Designing a minibinder for 2-C-methyl-D-erythritol 2,4-cyclodiphosphate synthase

A histidine, flanked by isoleucines on a surface loop, was the landmark of this site on bacterial 2-C-methyl-D-erythritol 2,4-cyclodiphosphate synthase. Beside it lay helices bearing prolines, glutamates and a tyrosine. All structures were computed, and every change in binding reflected a model's assessment of the interface rather than a measurement.

The target sequence was: MKDIRTGLGYDLHRLEAGRPFILGGIHIPADFGPVGYSDGDALIHAICDAMIGALSLGDIGQHFPDTDPEFKGINSMILLEKTMNLVRKHGYSINNIDSTVILESPRISPYMDPIKESLAGVLGIPADRISVKATTNERVDATGEGRAIAVYTSILLIK

The 86-residue starting binder was: MNEEEVEYLERRFKAALVILKFYFEKIEDPKIALLFIKLDYKQFLDLFNNQPEELKNDKKVQKWYNKVKRLYKKLKRKVEKKIKKQ

Structure prediction before any mutation:
Amino acid sequence: MKDIRTGLGYDLHRLEAGRPFILGGIHIPADFGPVGYSDGDALIHAICDAMIGALSLGDIGQHFPDTDPEFKGINSMILLEKTMNLVRKHGYSINNIDSTVILESPRISPYMDPIKESLAGVLGIPADRISVKATTNERVDATGEGRAIAVYTSILLIK
Amino acid sequence: MNEEEVEYLERRFKAALVILKFYFEKIEDPKIALLFIKLDYKQFLDLFNNQPEELKNDKKVQKWYNKVKRLYKKLKRKVEKKIKKQ
């Protein structure tokens, strides 16, 4: 009998000039990037948040607090690796991931394939089990004004 | 010797190859492509160099390490040639 769990993750980061733009472990050409205690990778953070939520173990902030010097400036791929180890430790595997990136600029659609390969490499699942979508926020709020990036992630874990 | 750690690195290094090829093939401005090929290679080196020595010396890990290194050098050279022709 299969045990199935859904998880929902969310993350938002301000965008600032002069910072590298990192999403899904991939550097994307831009004159600005997300601000964060880590490298600011909102896609990875939302995926981690969804994984932790699916396990009913709280949220990403409880597991990787921005008060812990170990996580200052950390490459978010390391956070993803740690979270995947937690999923495996609880006996689950990932069936699929579906993420929506809310971003006005830069365009990320050309980078979807390398993003999926990057995530697949860490998670140990086929890239076609990872869906990443992009949309604007119709110029509404901080994301619509180009001042932030937001990500929603849905995940399905199976045992 | 942990086979799971070797398989993990193989997946990560395979992803590094895909990303290097992507930057070379899809970024139209060769100066921008070069920058991001170098950034990707730097991440690959950081990943490799942070592994235990026994894992670094593993035969399969070395095979993939050399594949990434050779592709990087080849693509870097090709992009630098495009820049000189601008």

The binder's first helix ran from the target's Glu81 and Gly121, past Glu117 and Tyr111, to the His27 loop. Its second helix covered that loop, with binder Phe36 against target His27, Ile28 and Pro29. Each design was compared with the parent sequence, meaning the best one so far.

The first design combined Arg11Gln, Leu39Tyr and Gln43Asn, substitutions predicted to reduce affinity sharply. In the first helix, Arg11 had hydrogen-bonded to the backbone of target Gly121 and lain against Gly121 and Gly124. In the second, Leu39 had rested on target His27, which Gln43 only grazed. The variant could not be placed reliably, and no single mutation could be blamed.

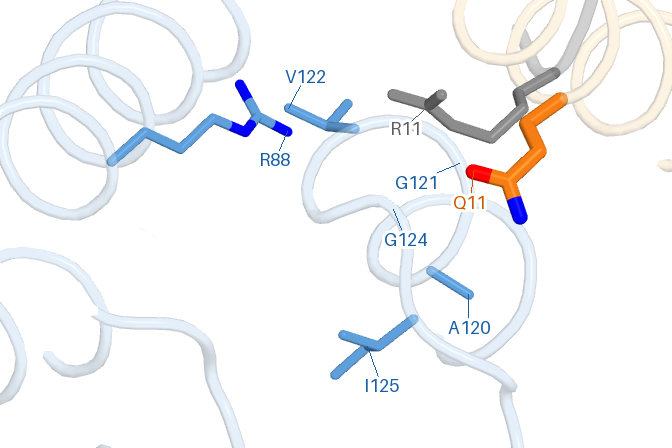
Arg11Gln near target Arg88, Gly121 and Gly124, with the old side chain gray, the new one orange and target residues blue. These views use one predicted model apiece and draw its polar contacts as dashes; the discussion ignores those that don't recur across predictions.

For Arg11Ile alone, the predicted outcome was a large loss, again without a dependable pose. Isoleucine removed a positive charge near target Arg88, but its side chain cannot donate a hydrogen bond. Arginine's long reach to the Gly121 backbone probably outweighed any repulsion.

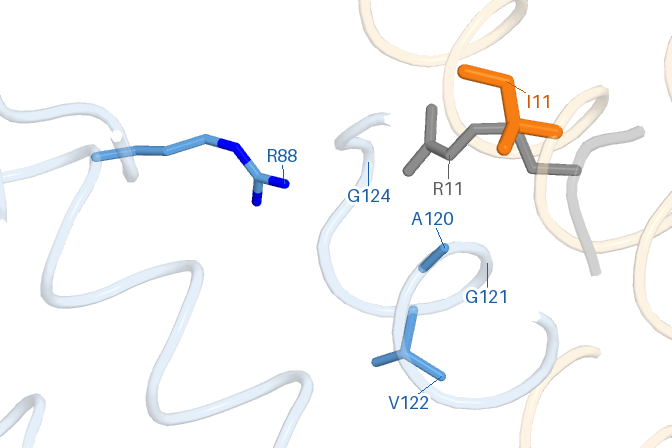
Arg11Ile beside target Arg88, Gly121 and Gly124.

Val18Ile with Val79Ala amounted to a predicted upgrade to binding. Position 18, in the first helix, leaned on target Glu117 before and after, and binder Ile19 gained contact with target Ser118. Position 79, in the fourth helix, had no lasting target contact. An extra carbon at 18 may have improved the fit, although the mutations were not separated. Both entered the parent sequence.

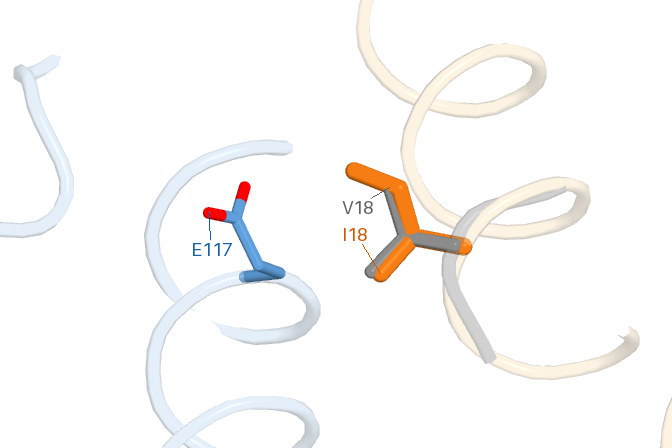
Val18Ile next to target Glu117.

In the model, Arg11Ile on this new parent appeared to leave the binder far worse at binding. Once more no convincing complex emerged, reinforcing the inference that arginine's hold on target Gly121 mattered.

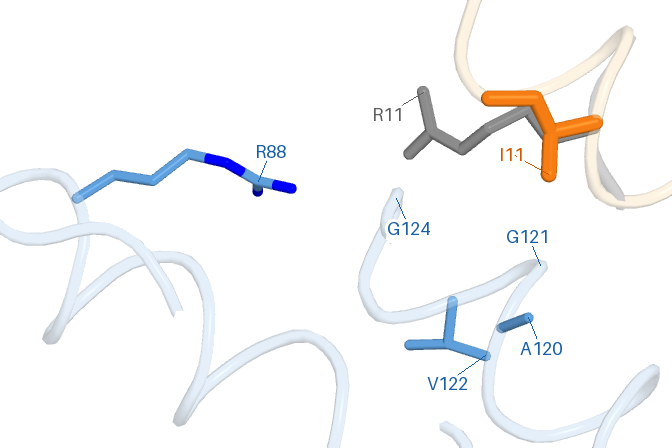
Arg11Ile laid onto the earlier pose, near target Arg88, Gly121 and Gly124.

Swapping in Ala15Val gave a much stronger predicted binder. In the parent, this first-helix alanine only brushed target Glu117 and Ser118, whereas valine pressed against both. Its added methyl groups probably filled spare room, and even a glutamate offers a nonpolar stem to rest on. Binder Ile19 lost contact with target Ser118, and binder Phe22 with target Pro110, but the net gain carried Val15 forward.

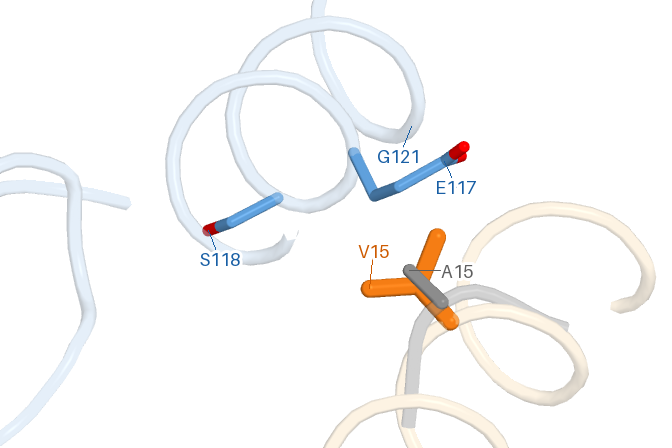
Ala15Val beside target Glu117, Ser118 and Gly121.

The Leu39Lys substitution was roughly neutral for predicted affinity. Lysine lay against target His27 as leucine had, presumably through its hydrocarbon chain. Elsewhere, binder Arg12 formed a salt bridge with target Glu81 and binder Phe22 regained target Pro110, yet these contacts brought no clear benefit. The parent was kept.

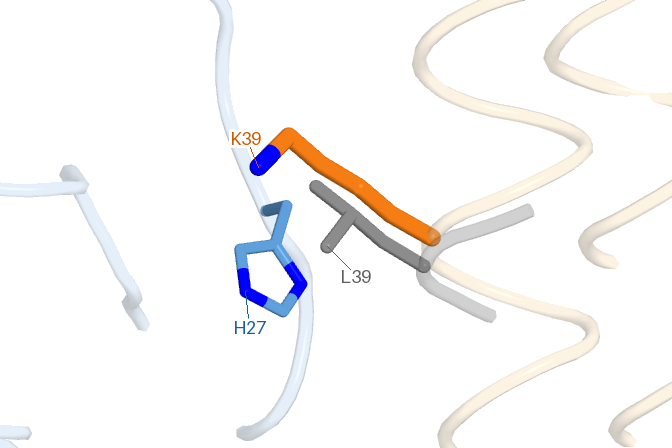
Leu39Lys against target His27.

The computed outcome for Arg12Pro, Phe22Arg and Tyr23Trp together was a heavy loss, with no trustworthy pose. Along the first helix, Arg12 had covered target Gly121 and Val122, Phe22 had met target Tyr111 and Pro114, and Tyr23 had hydrogen-bonded to the target's His27 backbone. Proline disrupts helices, arginine suits a nonpolar patch poorly, and tryptophan lacks tyrosine's hydroxyl, so any of them could have contributed.

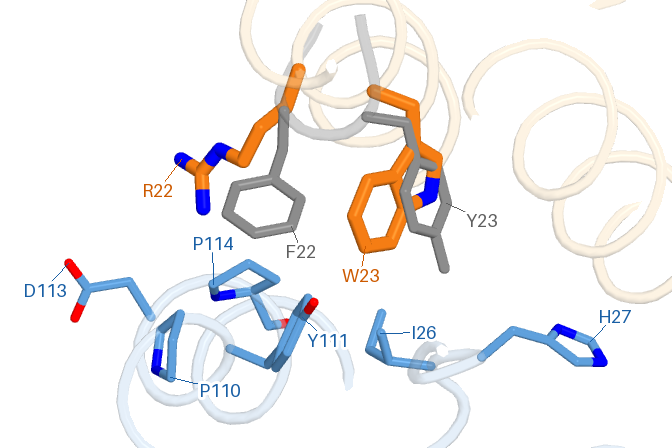
Tyr23Trp and Phe22Arg near target Ile26, His27, Tyr111 and Pro114.

Tyr8Glu, Ile19Val and Tyr23Arg made a severe predicted downgrade, and the binder's position became uncertain. Tyr8, early in the first helix, had hydrogen-bonded to target Glu81 and packed against both it and Val122, so a glutamate there risked charge repulsion. The other mutations shortened the side chain touching target Ile26 and replaced the tyrosine bonded to target His27. Their separate costs remained unknown.

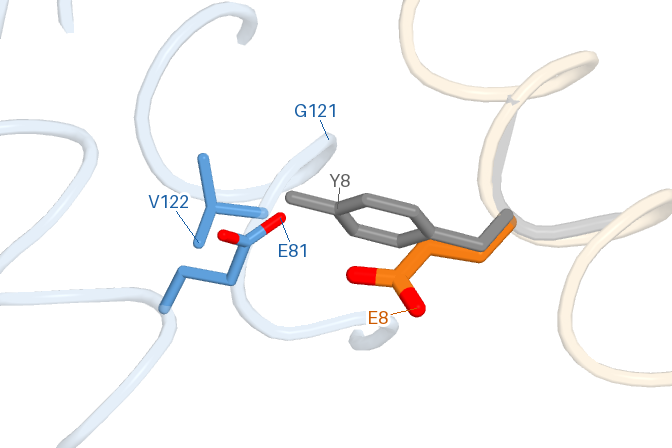
Tyr8Glu laid onto the earlier pose, near target Glu81, Gly121 and Val122.

With Ile32Thr, Leu39Lys and Lys60Arg, the modelled binder appeared better at binding. In the second helix, Thr32 kept isoleucine's contact with target Pro29, and Lys39 stayed on target His27. Position 60, in the fourth helix, remained outside the interface. Binder Tyr23 now nestled against target Ile26 and His27, while Ile27, in a binder loop, reached target Pro29, suggesting a snugger fit. Since Leu39Lys alone had been neutral, the gain probably needed at least one of its companions. All three joined the parent sequence.

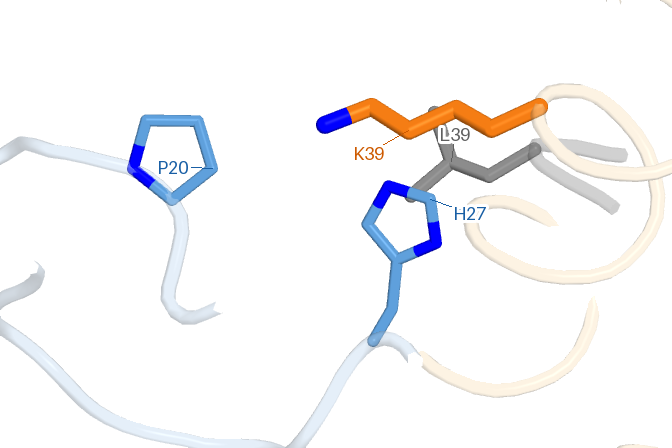
Leu39Lys near target Pro20 and His27.

Introducing Phe22Leu left a far weaker predicted binder that could not be positioned with confidence. Phenylalanine had lain against target Tyr111 and Pro114, and aromatic faces pair well with both tyrosine and proline rings. Leucine is also hydrophobic, so the loss suggested that ring size and shape mattered here.

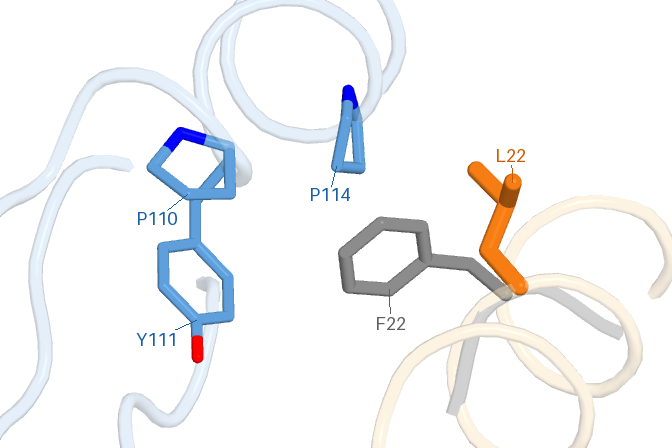
Phe22Leu laid onto the earlier pose, beside target Pro110, Tyr111 and Pro114.

The Arg12Phe and Ile27Arg substitutions greatly reduced predicted affinity, leaving no credible pose. A rigid ring replaced the flexible arginine over target Gly121 and Val122, while a charge replaced the loop isoleucine touching target Pro29 and Tyr111. Either might have fitted badly.

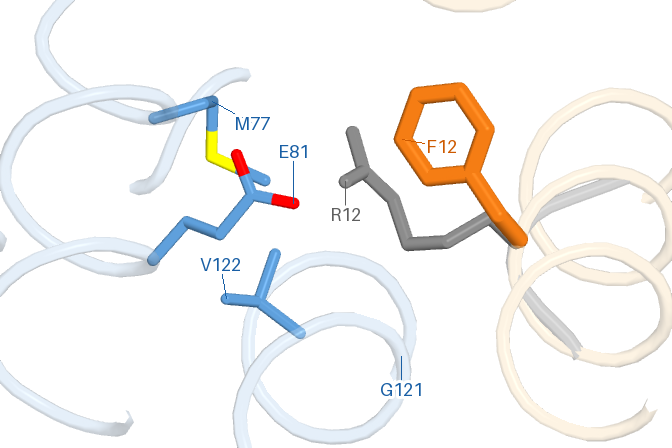
Arg12Phe laid onto the earlier pose, near target Met77, Glu81, Gly121 and Val122.

For Ile27Val, the predicted outcome was a wash. The shorter binder residue lost target Tyr111 and only skimmed Pro29, so full contact here seemed dispensable. The parent retained isoleucine.

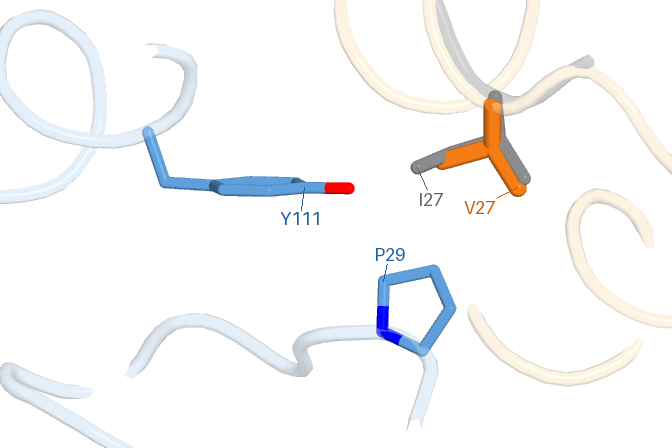
Ile27Val near target Pro29 and Tyr111.

Asn2Thr counted as a neutral mutation for predicted binding and was not kept. Neither residue, at the binder's amino-terminal end, engaged the target consistently.

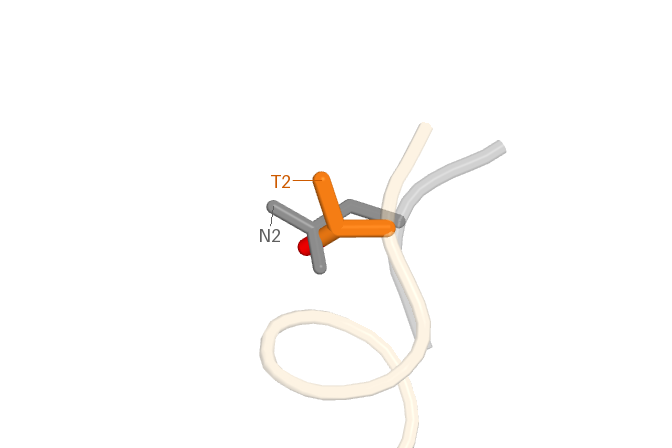
Asn2Thr, with no target residue close enough to draw.

In the model, Tyr23Met, Ile27Tyr and Lys39Thr appeared to make binding much worse, and no reliable complex formed. All three binder positions had touched the target's His27 loop. Methionine gave up the ring and hydroxyl at Ile26 and His27, tyrosine added bulk near Pro29, and threonine shortened the reach to His27. Every design replacing Tyr23 had fared badly, though always with other mutations present.

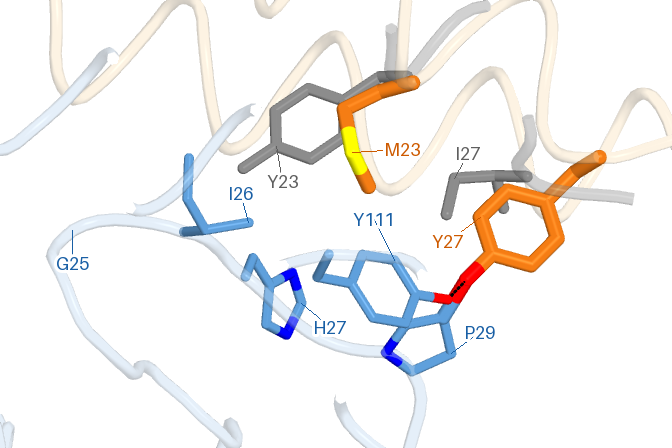
Tyr23Met and Ile27Tyr near target Ile26, His27, Pro29 and Tyr111.

Swapping in Ile18Lys and Glu54Asp gave about as good a predicted binder as the parent, which stayed. Lys18 traded packing against target Glu117 for a salt bridge with it, while position 54, in the third helix, lay off the interface. Exposed charge pairs compete with water, which may explain the even exchange.

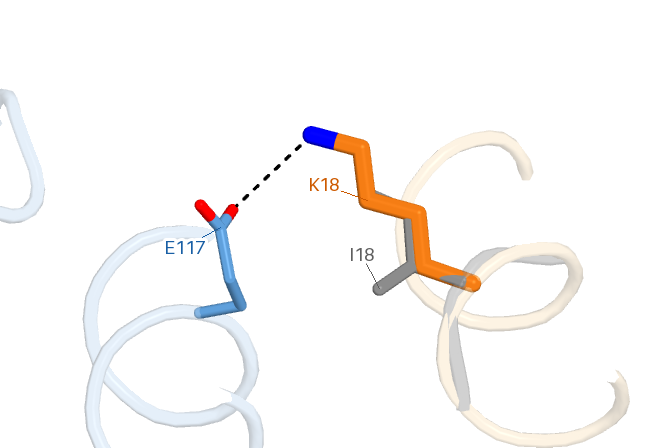
Ile18Lys beside target Glu117.

The Glu54Asp and Tyr65Phe substitutions were essentially neutral for predicted affinity and were not adopted. Neither position, in the third and fourth helices respectively, maintained contact with the target. Binder Gln43 gained a hydrogen bond to target Asn75, without evident benefit.

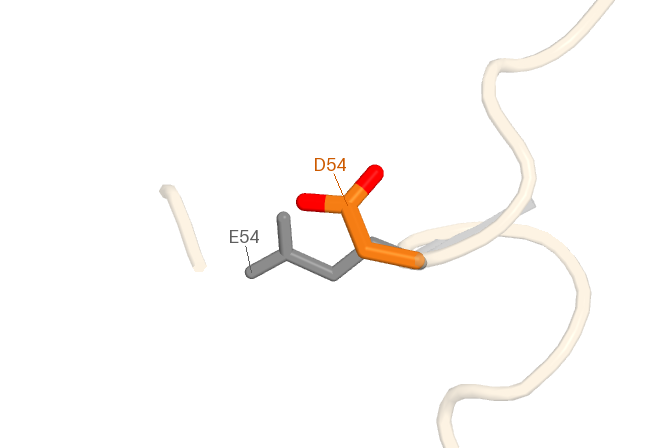
Glu54Asp, with no target residue near enough to show.

The best design overall therefore carried Ala15Val, Val18Ile, Ile32Thr, Leu39Lys, Lys60Arg and Val79Ala. It was predicted to bind far better than the starting binder, with a confidently modelled interface.

Its sequence was: MNEEEVEYLERRFKVALIILKFYFEKIEDPKTALLFIKKDYKQFLDLFNNQPEELKNDKRVQKWYNKVKRLYKKLKRKAEKKIKKQ

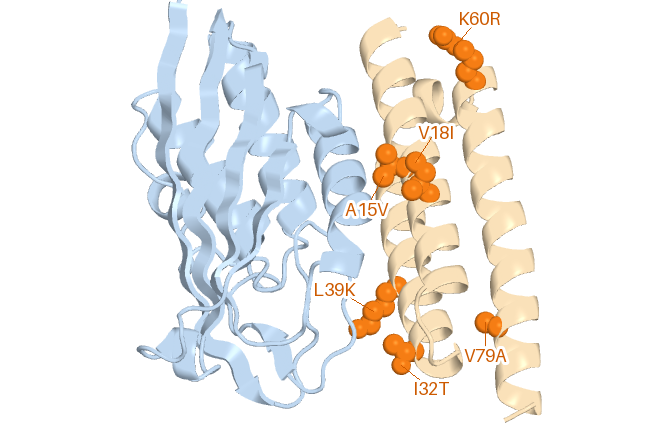
The final complex, with the target pale blue, the binder pale orange and side chains differing from the start as orange spheres.

For this target, the predictions favored a first helix with arginine at 11 reaching the target's Gly121 backbone, valine rather than alanine at 15 against target Glu117, and an aromatic ring at 22 on target Tyr111 and Pro114. These positions had the clearest evidence. The best design also kept Tyr8 at target Glu81, Arg12 over target Gly121 and Val122, and Ile19, Tyr23 and Phe36 on the target's His27 loop, although none was tested alone.

There was more latitude at binder position 18 (isoleucine or lysine), 27 (isoleucine or valine) and 39 (leucine or lysine), and threonine served at 32. The predictions argued against isoleucine at 11 and leucine at 22 and, less directly, against proline in the first helix, an acid facing target Glu81, or replacing Tyr23. Added salt bridges brought no clear predicted gain, whereas closer packing accompanied every improvement.